# Fitting a minibinder to a SWIM-type domain protein

A phenylalanine on a loop of the target lies between a nearby tyrosine and the nonpolar face of a helix, in a site fringed with arginine and lysine. The target is a SWIM-type domain-containing protein from Microgastrinae, and the sequence used may represent a single domain of it.

Target sequence: MNSIPGTSGSNQTVDSLIVKQKGISRHVLNKLAKDFKKEQKFTDLSLVSLYSAFGDVFDRALSLYESSKISKIIAVDPNAQGVWKEINSSRWLLEVQGLSGEAYIIFPNVNYCPCAAFKYQVLRDQSDQTCKHVLAAWLASLDPSKVTEKHITREQFKNLLLYQVSEK

Starting minibinder, 64 residues: NSEEEFGGLTARTVRAMAARMAARLAKIPGDSRSDETLLLRLLHEILSRMADMLQEIDDDEAAQ

Predicted complex (target, then binder):
Amino acid sequence: MNSIPGTSGSNQTVDSLIVKQKGISRHVLNKLAKDFKKEQKFTDLSLVSLYSAFGDVFDRALSLYESSKISKIIAVDPNAQGVWKEINSSRWLLEVQGLSGEAYIIFPNVNYCPCAAFKYQVLRDQSDQTCKHVLAAWLASLDPSKVTEKHITREQFKNLLLYQVSEK
Amino acid sequence: NSEEEFGGLTARTVRAMAARMAARLAKIPGDSRSDETLLLRLLHEILSRMADMLQEIDDDEAAQ
Repeated sequence: MNSIPGTSGSNQTVDSLIVKQKGISRHVLNKLAKDFKKEQKFTDLSLVSLYSAFGDVFDRALSLYESSKISKIIAVDPNAQGVWKEINSSRWLLEVQGLSGEAYIIFPNVNYCPCAAFKYQVLRDQSDQTCKHVLAAWLASLDPSKVTEKHITREQFKNLLLYQVSEK
Repeated sequence: NSEEEFGGLTARTVRAMAARMAARLAKIPGDSRSDETLLLRLLHEILSRMADMLQEIDDDEAAQ
């Protein structure tokens, strides 16, 4: 297994718990993202790191991303031409479509998904660091070429957020 | 005043929910690894992010 900076080794401490609760180590993913942007592809070393960290979850995440199952939901003002909203990244969410047509809302930089794999493999069993939907959303952040943009109104975006709260 | 109540109250309500999650977490032993504890930490982060998003939308509407 390639080391994850700051988290490599066998130490199961508060840092390890923080990584699981805040999701995947952001330092490791940021490093892999930087390498991806530099090389314009995953290097062999990066692929080894991804498979070591995520196993088959990475394969499934890549399949979701390649199948164009990811949408970026952006709140836009009809009177603004959209430029202001594109610069302000705090008003968007990712939507990842599952096999049955279920849509999972993924918050940027938050390791949470309401899917069964996250509930049971990540939270209960703690055998996986994340689910394929979160990891596919991360892939979409690296290369948005397969991502569909969905523009909705501010009111629709507020309703989407309130619906997510009510499902908890 | 119904827009202010829904918009502002909605952001305030979500912020209050996040604060309740933080208060519950403060009462749990720091070494707890139960799935309920992990979910509470994630809900706190998500609710905080939601409140920020709602507040930003409300701020933009007020500026128009």

The binder lays its third helix across this site, over the target's Phe107. Each trial edits the template, meaning the best design so far, and is judged against it. All structures and effects on binding described here are computed, and none has been tested experimentally.

## Trial 1: Glu56→Asn

Glu56, in the binder's third helix, hydrogen-bonds to the target's Ser90. With asparagine there, predicted binding is about the same, and the template stays. Asn56 bonds to the target's Asn88 and rests against Arg91, so one polar contact may simply be standing in for another.

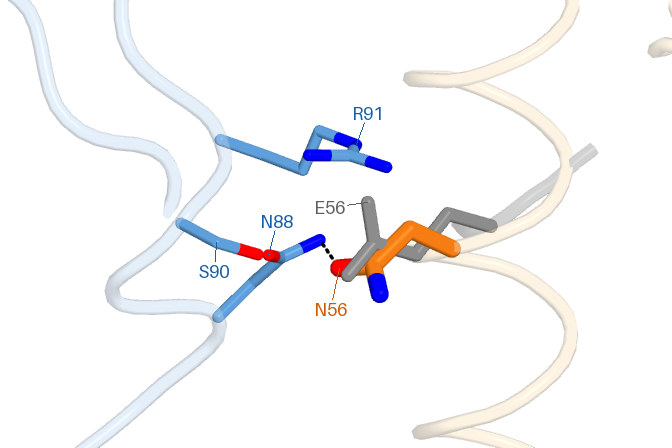
Glu56→Asn, with the old side chain in gray, the new one in orange and the target's Asn88, Ser90 and Arg91 in blue. Dashes in these pictures mark polar contacts in a single prediction; the discussion ignores those that don't recur across predictions.

## Trial 2: Ile46→Val and Arg49→Pro

Midway along the same helix, Ile46 nestles against the target's Phe107, Val110 and Tyr112, while Arg49 hydrogen-bonds to the target backbone at Pro108. The modelled interface deteriorates sharply, and both edits are dropped. The variant cannot be placed reliably on the target. Proline probably disrupts the helix, although shortening residue 46 may also contribute.

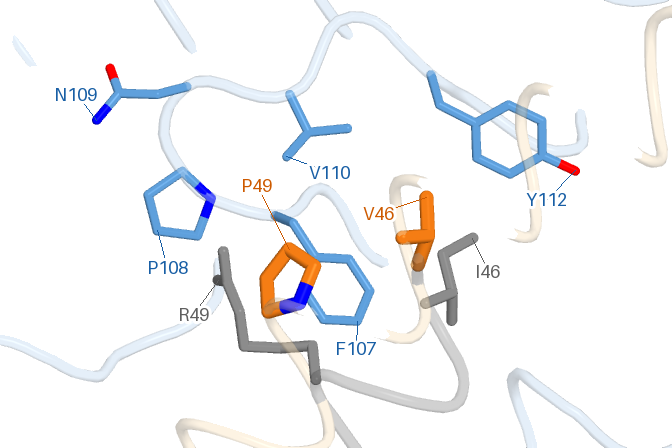
Ile46→Val and Arg49→Pro beside the target's Phe107, Pro108, Val110 and Tyr112.

## Trial 3: Asp60→Trp

Near the end of the third helix, Asp60 forms salt bridges with the target's Lys85 and Arg91. Tryptophan makes little difference to predicted binding and is not kept. Its ring lies against the target's Asp77, Ile87 and Arg154, and this new surface contact may offset the lost charge pairing.

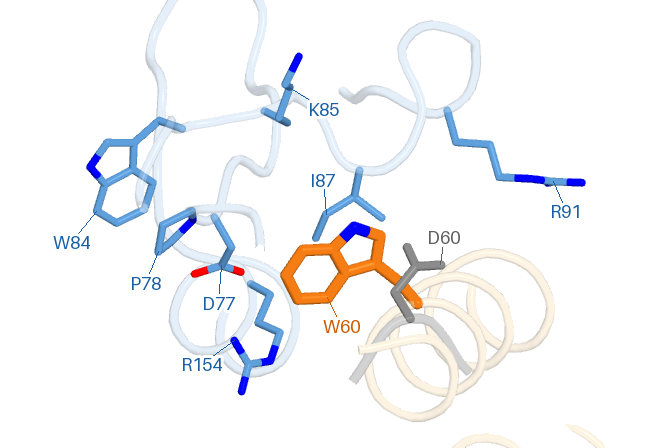
Asp60→Trp among the target's Asp77, Lys85, Ile87, Arg91 and Arg154.

## Trial 4: Asp35→Glu

Asp35 sits at the start of the third helix, touching the target's Leu123 and Arg124. The modelled interface improves, and Glu35 enters the template. Its partners are unchanged, so the contacts alone do not explain the gain. Plausibly, the extra methylene lets the acid approach the positive arginine more comfortably.

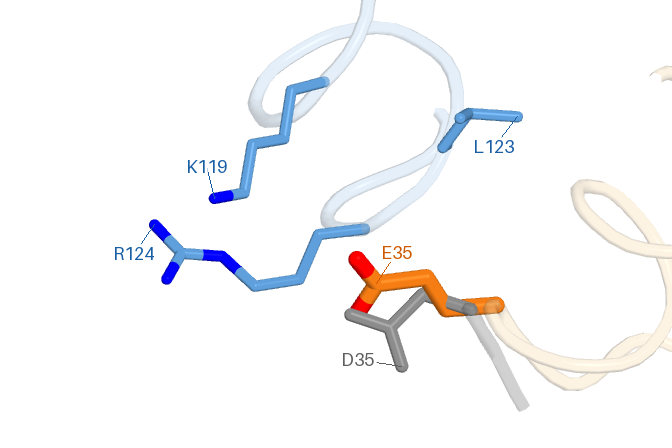
Asp35→Glu next to the target's Lys119, Leu123 and Arg124.

## Trial 5: Arg33→Asn and Glu35→Asp

Arg33, in a binder loop, has a backbone hydrogen bond with the target's Gln126, and Glu35 leans on the target's Leu123 and Arg124. This variant is a poorer predicted binder and is set aside. Asn33 preserves the backbone bond, but Asp35 loses touch with Arg124. That agrees with a preference for the longer acid, though removing Arg33 could share the blame.

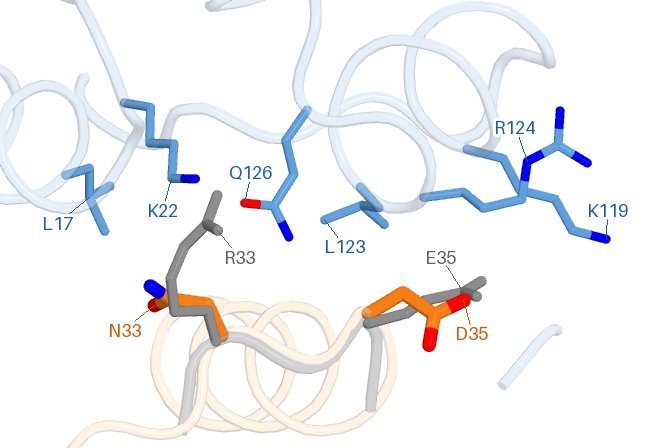
Arg33→Asn and Glu35→Asp near the target's Leu123, Arg124 and Gln126.

## Trial 6: Leu9→Ala and Leu47→Gly

The binder's loop residue Leu9 contacts the target's Leu162, and Leu47 in the third helix grazes the target's Val165. Predicted binding falls steeply, so the template keeps both leucines. No dependable arrangement of the complex emerges. Glycine tends to destabilize helices, and trimming two large side chains may loosen the binder's own fold, but these effects cannot be separated here.

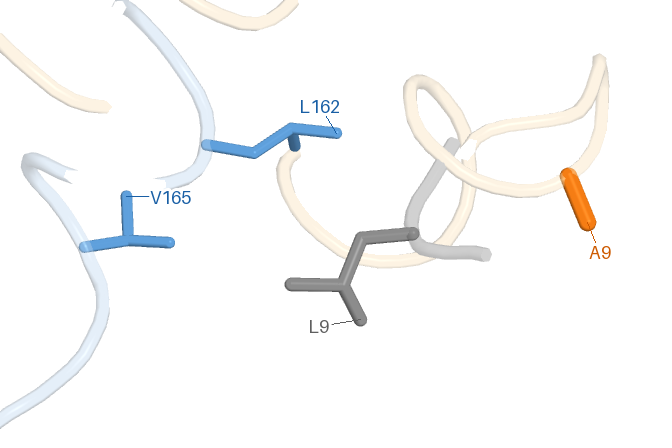
Leu9→Ala, with the variant laid onto the earlier design's pose, beside the target's Leu162 and Val165.

## Trial 7: Glu56→Trp and Gln64→Glu

Glu56 bonds to the target's Ser90 and touches Arg91, while the binder's terminal Gln64 bonds to the target's Asp77. The modelled interface holds level, and neither edit is retained. Trp56 keeps only the Arg91 contact. Glu64 gains a salt bridge with the target's Arg154 but lies near the negative Asp77, so attraction and repulsion may cancel.

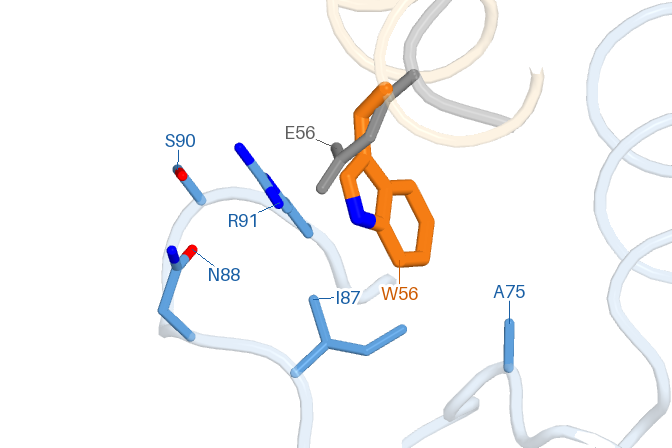
Glu56→Trp with the target's Ile87, Asn88, Ser90 and Arg91.

## Trial 8: Met50→Val

From the middle of the third helix, Met50 reaches the target's Phe107, Gln164 and Val165. Valine gives a far better predicted binder, which becomes the template. Val50 keeps Phe107 and Val165 and exchanges Gln164 for Leu161, while the binder's Phe6 now meets the target's Asn159 and Leu162. A compact, branched side chain probably lets the binder settle more snugly on this nonpolar patch.

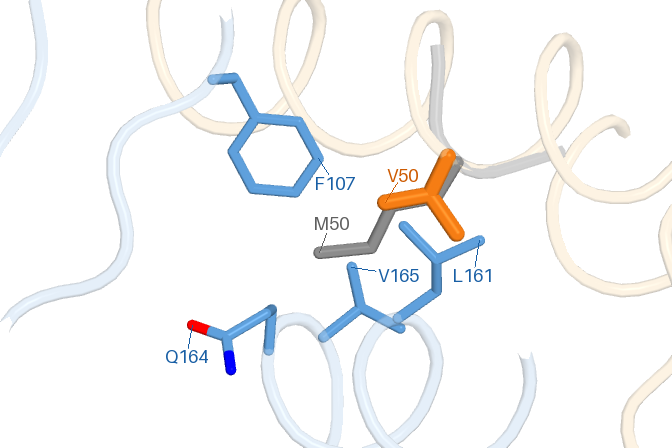
Met50→Val facing the target's Phe107, Leu161, Gln164 and Val165.

## Trial 9: Glu56→Ala

In this template, Glu56 hydrogen-bonds to the target's Asn88 and Ser90. Cutting it back to alanine leaves predicted binding essentially unchanged, and the glutamate stays. Ala56 only brushes the target's Ser90 and Arg91. Since asparagine and tryptophan were also tolerated, the hydrogen bonds here seem to add little.

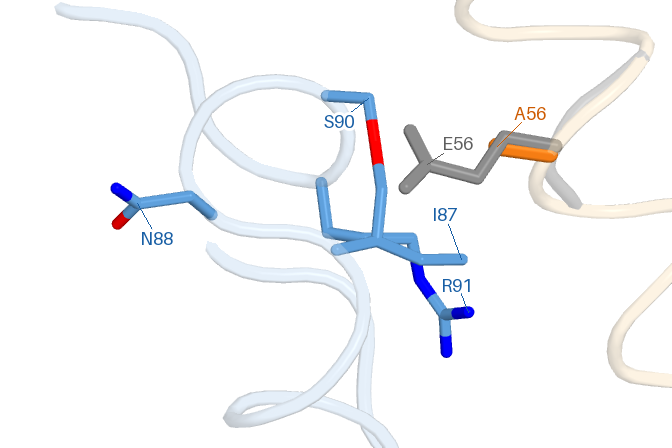
Glu56→Ala near the target's Asn88, Ser90 and Arg91.

## Trial 10: Leu42→Asp and Arg49→Gln

On the third helix, Leu42 lies against the target's Tyr112 and Phe118, and Arg49 against its Phe107. The modelled interface neither improves nor deteriorates, and the template stands. Asp42 retains only Tyr112, while Gln49 keeps Phe107 and bonds to the target backbone at Pro108. Tolerance of an acid suggests that position 42 is partly exposed to water.

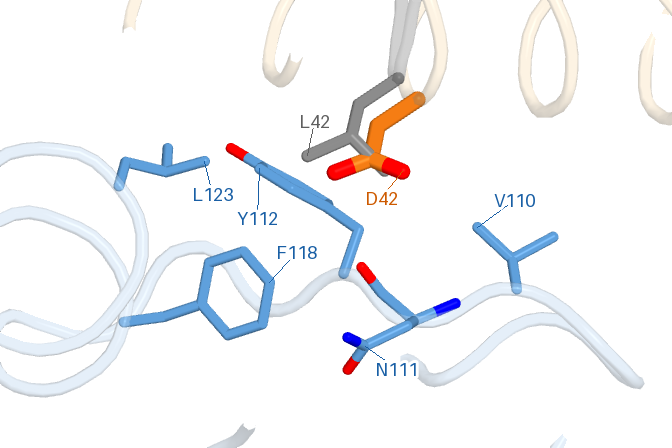
Leu42→Asp beside the target's Val110, Tyr112, Phe118 and Leu123.

## Trial 11: Ser34→Asp

Ser34, in the loop before the third helix, makes glancing contact with the target's Gln126. The variant is a comparable predicted binder and is not carried forward. Asp34 finds no consistent partner on the target, which probably explains why its charge matters so little.

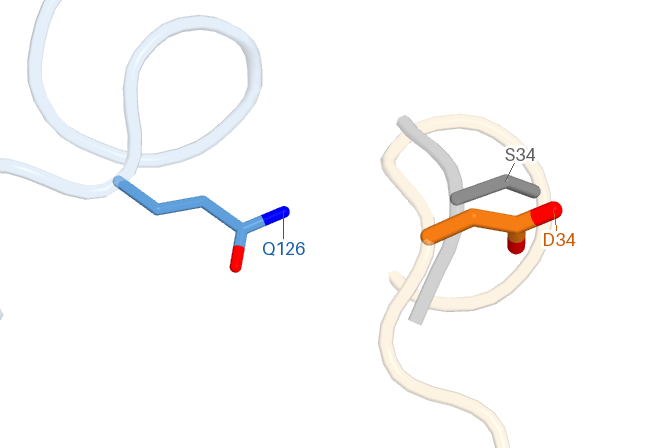
Ser34→Asp and the target's Gln126.

## Trial 12: Ile46→Gln and Ile57→Val

Both isoleucines belong to the third helix: Ile46 meets the target's Phe107, Val110 and Tyr112, and Ile57 its Arg91, Phe157 and Lys158. The result is a much poorer predicted binder, and the edits are discarded. Gln46 holds only Phe107, while Val57 touches Arg154 and Lys158 but loses Arg91 and Phe157. Reduced nonpolar packing is the likely cause, at either position or both.

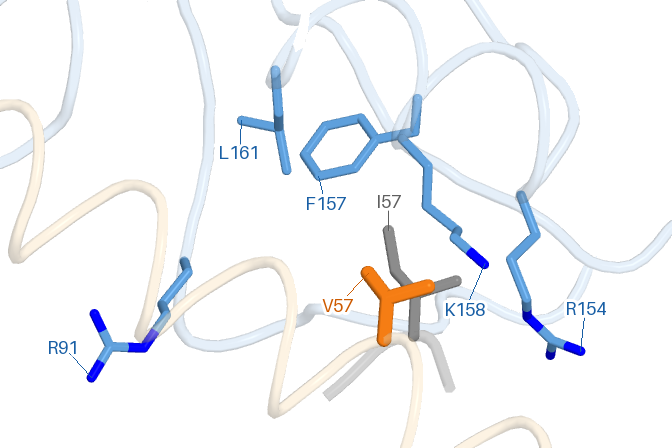
Ile57→Val among the target's Arg91, Arg154, Phe157 and Lys158.

## Trial 13: Arg49→Gln and Asp60→Glu

The binder's Arg49 rests on the target's Phe107, and Asp60 pairs with the target's Arg91. Predicted binding scarcely moves, leaving the template as it is. Gln49 again adds the bond to Pro108, while Glu60 turns toward the target's Trp84 and forms a salt bridge with Arg154. Trading one arginine partner for another may be an even exchange.

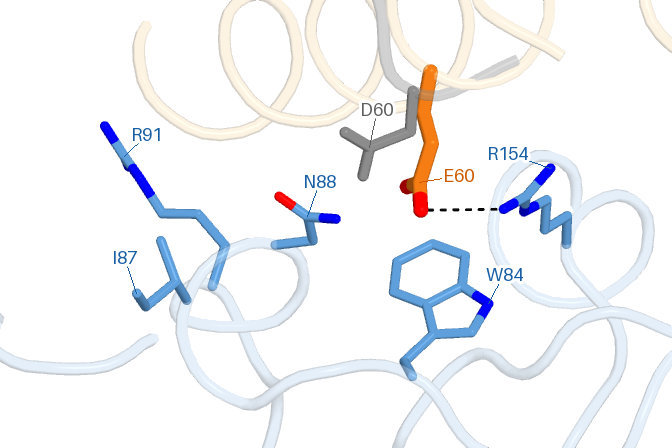
Asp60→Glu with the target's Trp84, Arg91 and Arg154.

## Trial 14: Glu5→Leu and Asp60→Glu

Glu5, in the binder's first helix, has no lasting contact with the target, whereas Asp60 has its salt bridge to the target's Arg91. Together the edits improve the modelled interface, and both join the template. Leu5 lightly touches the target's Asn159, and Glu60 keeps the Arg91 bridge. Trial 13 hints that Leu5 matters more, but neither edit is tested alone, and the contacts offer little explanation.

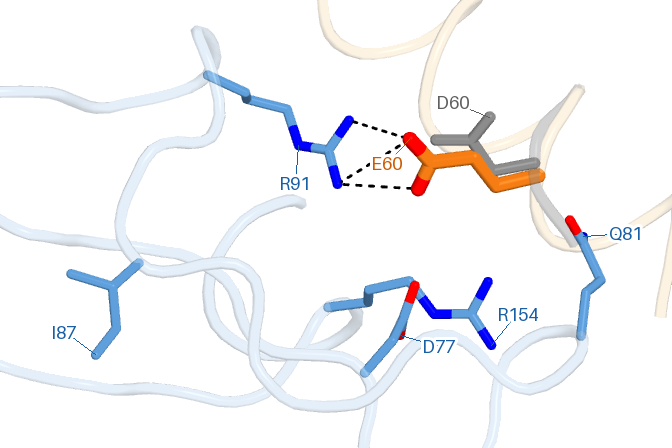
Asp60→Glu near the target's Ile87, Arg91 and Arg154.

## Trial 15: Leu42→Val and Val50→Ile

Leu42 contacts the target's Tyr112 and Phe118, and Val50 sits among its Phe107, Leu161 and Val165. This pair yields a similar predicted binder and is not adopted. Val42 gives up Phe118, while Ile50 keeps all of valine's partners. Position 50 appears to accept either of these branched, nonpolar side chains.

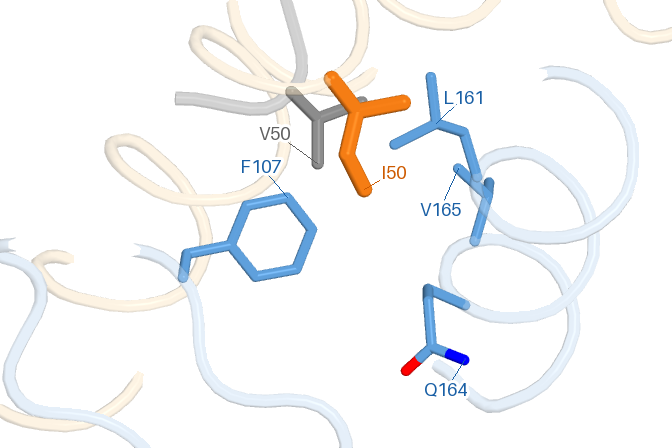
Val50→Ile against the target's Phe107, Leu161 and Val165.

## Trial 16: Leu42→Asn

Here Leu42, next to the target's Tyr112 and Phe118, is edited by itself. The modelled interface fares about as well as before, and leucine remains. Like aspartate and valine, Asn42 touches only Tyr112, which suggests that contact with Phe118 is dispensable.

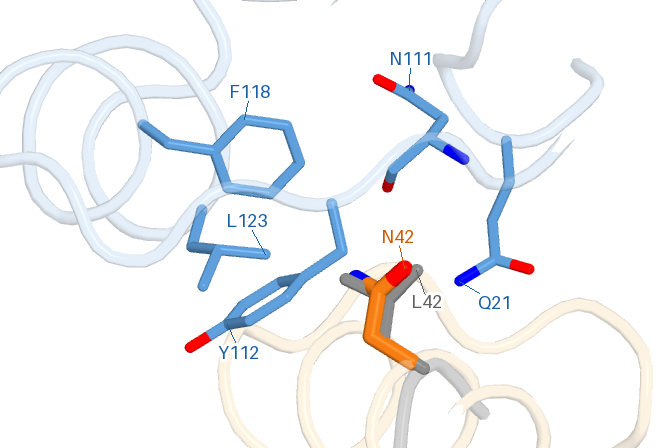
Leu42→Asn beside the target's Asn111, Tyr112 and Phe118.

## Trial 17: Ile57→Tyr and Ala63→Leu

Ile57 lies among the target's Arg91, Arg154 and Lys158, while Ala63, at the tip of the third helix, has no regular partner. The modelled interface deteriorates, and neither edit is kept. Tyr57 adds contact with the target's Phe157 and Leu63 remains unengaged, but the binder's Asp58 loses its salt bridge to Lys158. The bulky ring may crowd this region, although an effect of Leu63 cannot be excluded.

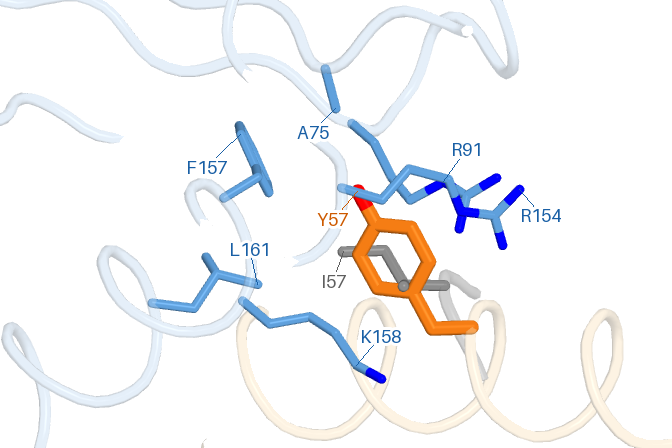
Ile57→Tyr surrounded by the target's Arg91, Arg154, Phe157 and Lys158.

## Trial 18: Met53→Asp

Met53 extends from the third helix to the target's Arg91, Phe157 and Leu161. With aspartate, the design is a far poorer predicted binder, so methionine stays. Asp53 makes only faint contact with those residues, and the binder shifts on the target. A short, charged side chain probably both underfills this largely nonpolar space and is costly to strip of water.

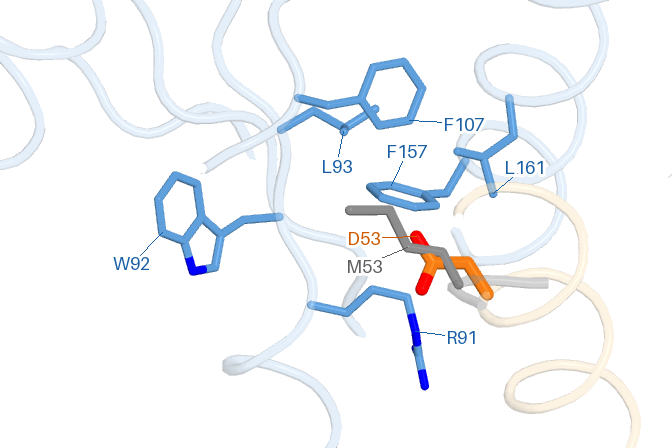
Met53→Asp with the target's Arg91, Leu93, Phe107, Phe157 and Leu161.

## Trial 19: Thr10→Asn and Leu47→Thr

In the template, the loop residue Thr10 has no persistent target contact, and Leu47 touches the target's Val165. The variant is a better predicted binder, and both edits are kept. Asn10 skims the target's Leu162, and Thr47 still meets Val165. Elsewhere, the binder's Leu39 gains contact with the target's Tyr112 and Leu123, and Met53 with Phe107, while Leu9 leaves Leu162. A small resettling of the binder may explain the gain, which cannot be assigned to either edit alone.

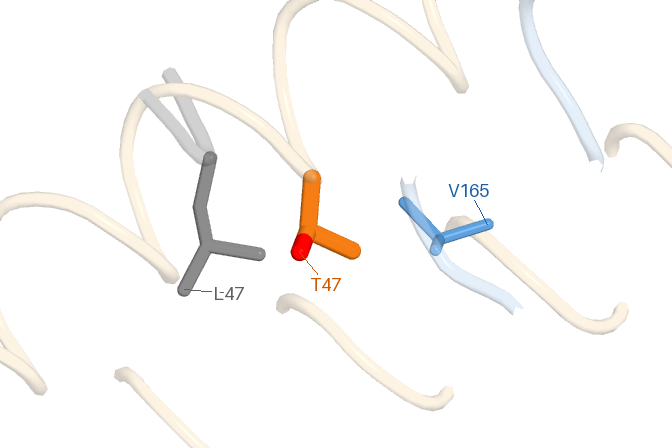
Leu47→Thr next to the target's Val165.

## The best design

The template after trial 19 ranks highest in the series: NSEELFGGLNARTVRAMAARMAARLAKIPGDSRSEETLLLRLLHEITSRVADMLQEIDDEEAAQ

It carries Glu5→Leu, Thr10→Asn, Asp35→Glu, Leu47→Thr, Met50→Val and Asp60→Glu. It is a far better predicted binder than the starting design, and its interface is modelled with confidence.

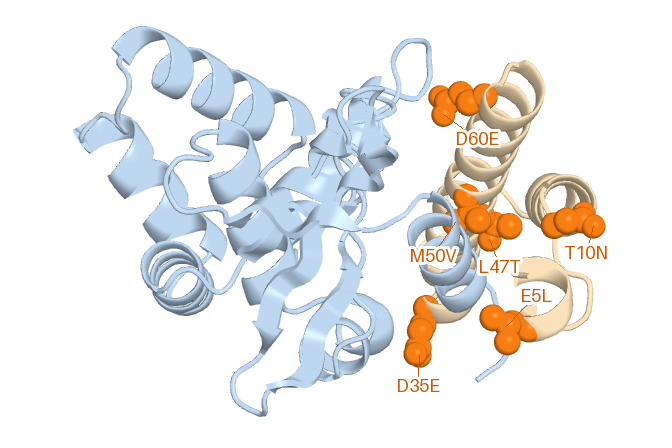
The whole final complex, with the target in pale blue, the binder in pale orange and the side chains that differ from the start as orange spheres.

## What this target wants from a binder

The predictions favor a helix that lays nonpolar side chains over the target's Phe107, Tyr112, Phe157, Leu161 and Val165. Single edits give the clearest evidence: binder position 50 does much better with compact valine than with methionine, and position 53 with long, nonpolar methionine than with aspartate. Paired edits suggest that isoleucine also fits at 50 and is worth keeping at 46 and 57.

Around this core, the models favor acids facing the target's basic residues. Glutamate outperforms aspartate at binder position 35, beside the target's Arg124, and in the final model the acids at 56, 58, 60 and 61 pair with the target's Arg91 or Lys158. Even so, positions 56 and 60 accept quite different side chains, as does 42. Leu5 with Glu60, and Asn10 with Thr47, are favored as pairs.

The predictions argue most directly against an acid at 53. Less certainly, because these edits came in pairs, they also disfavor proline at 49, glycine at 47 with alanine at 9, a shorter or polar residue at 46, and a smaller or much bulkier one at 57.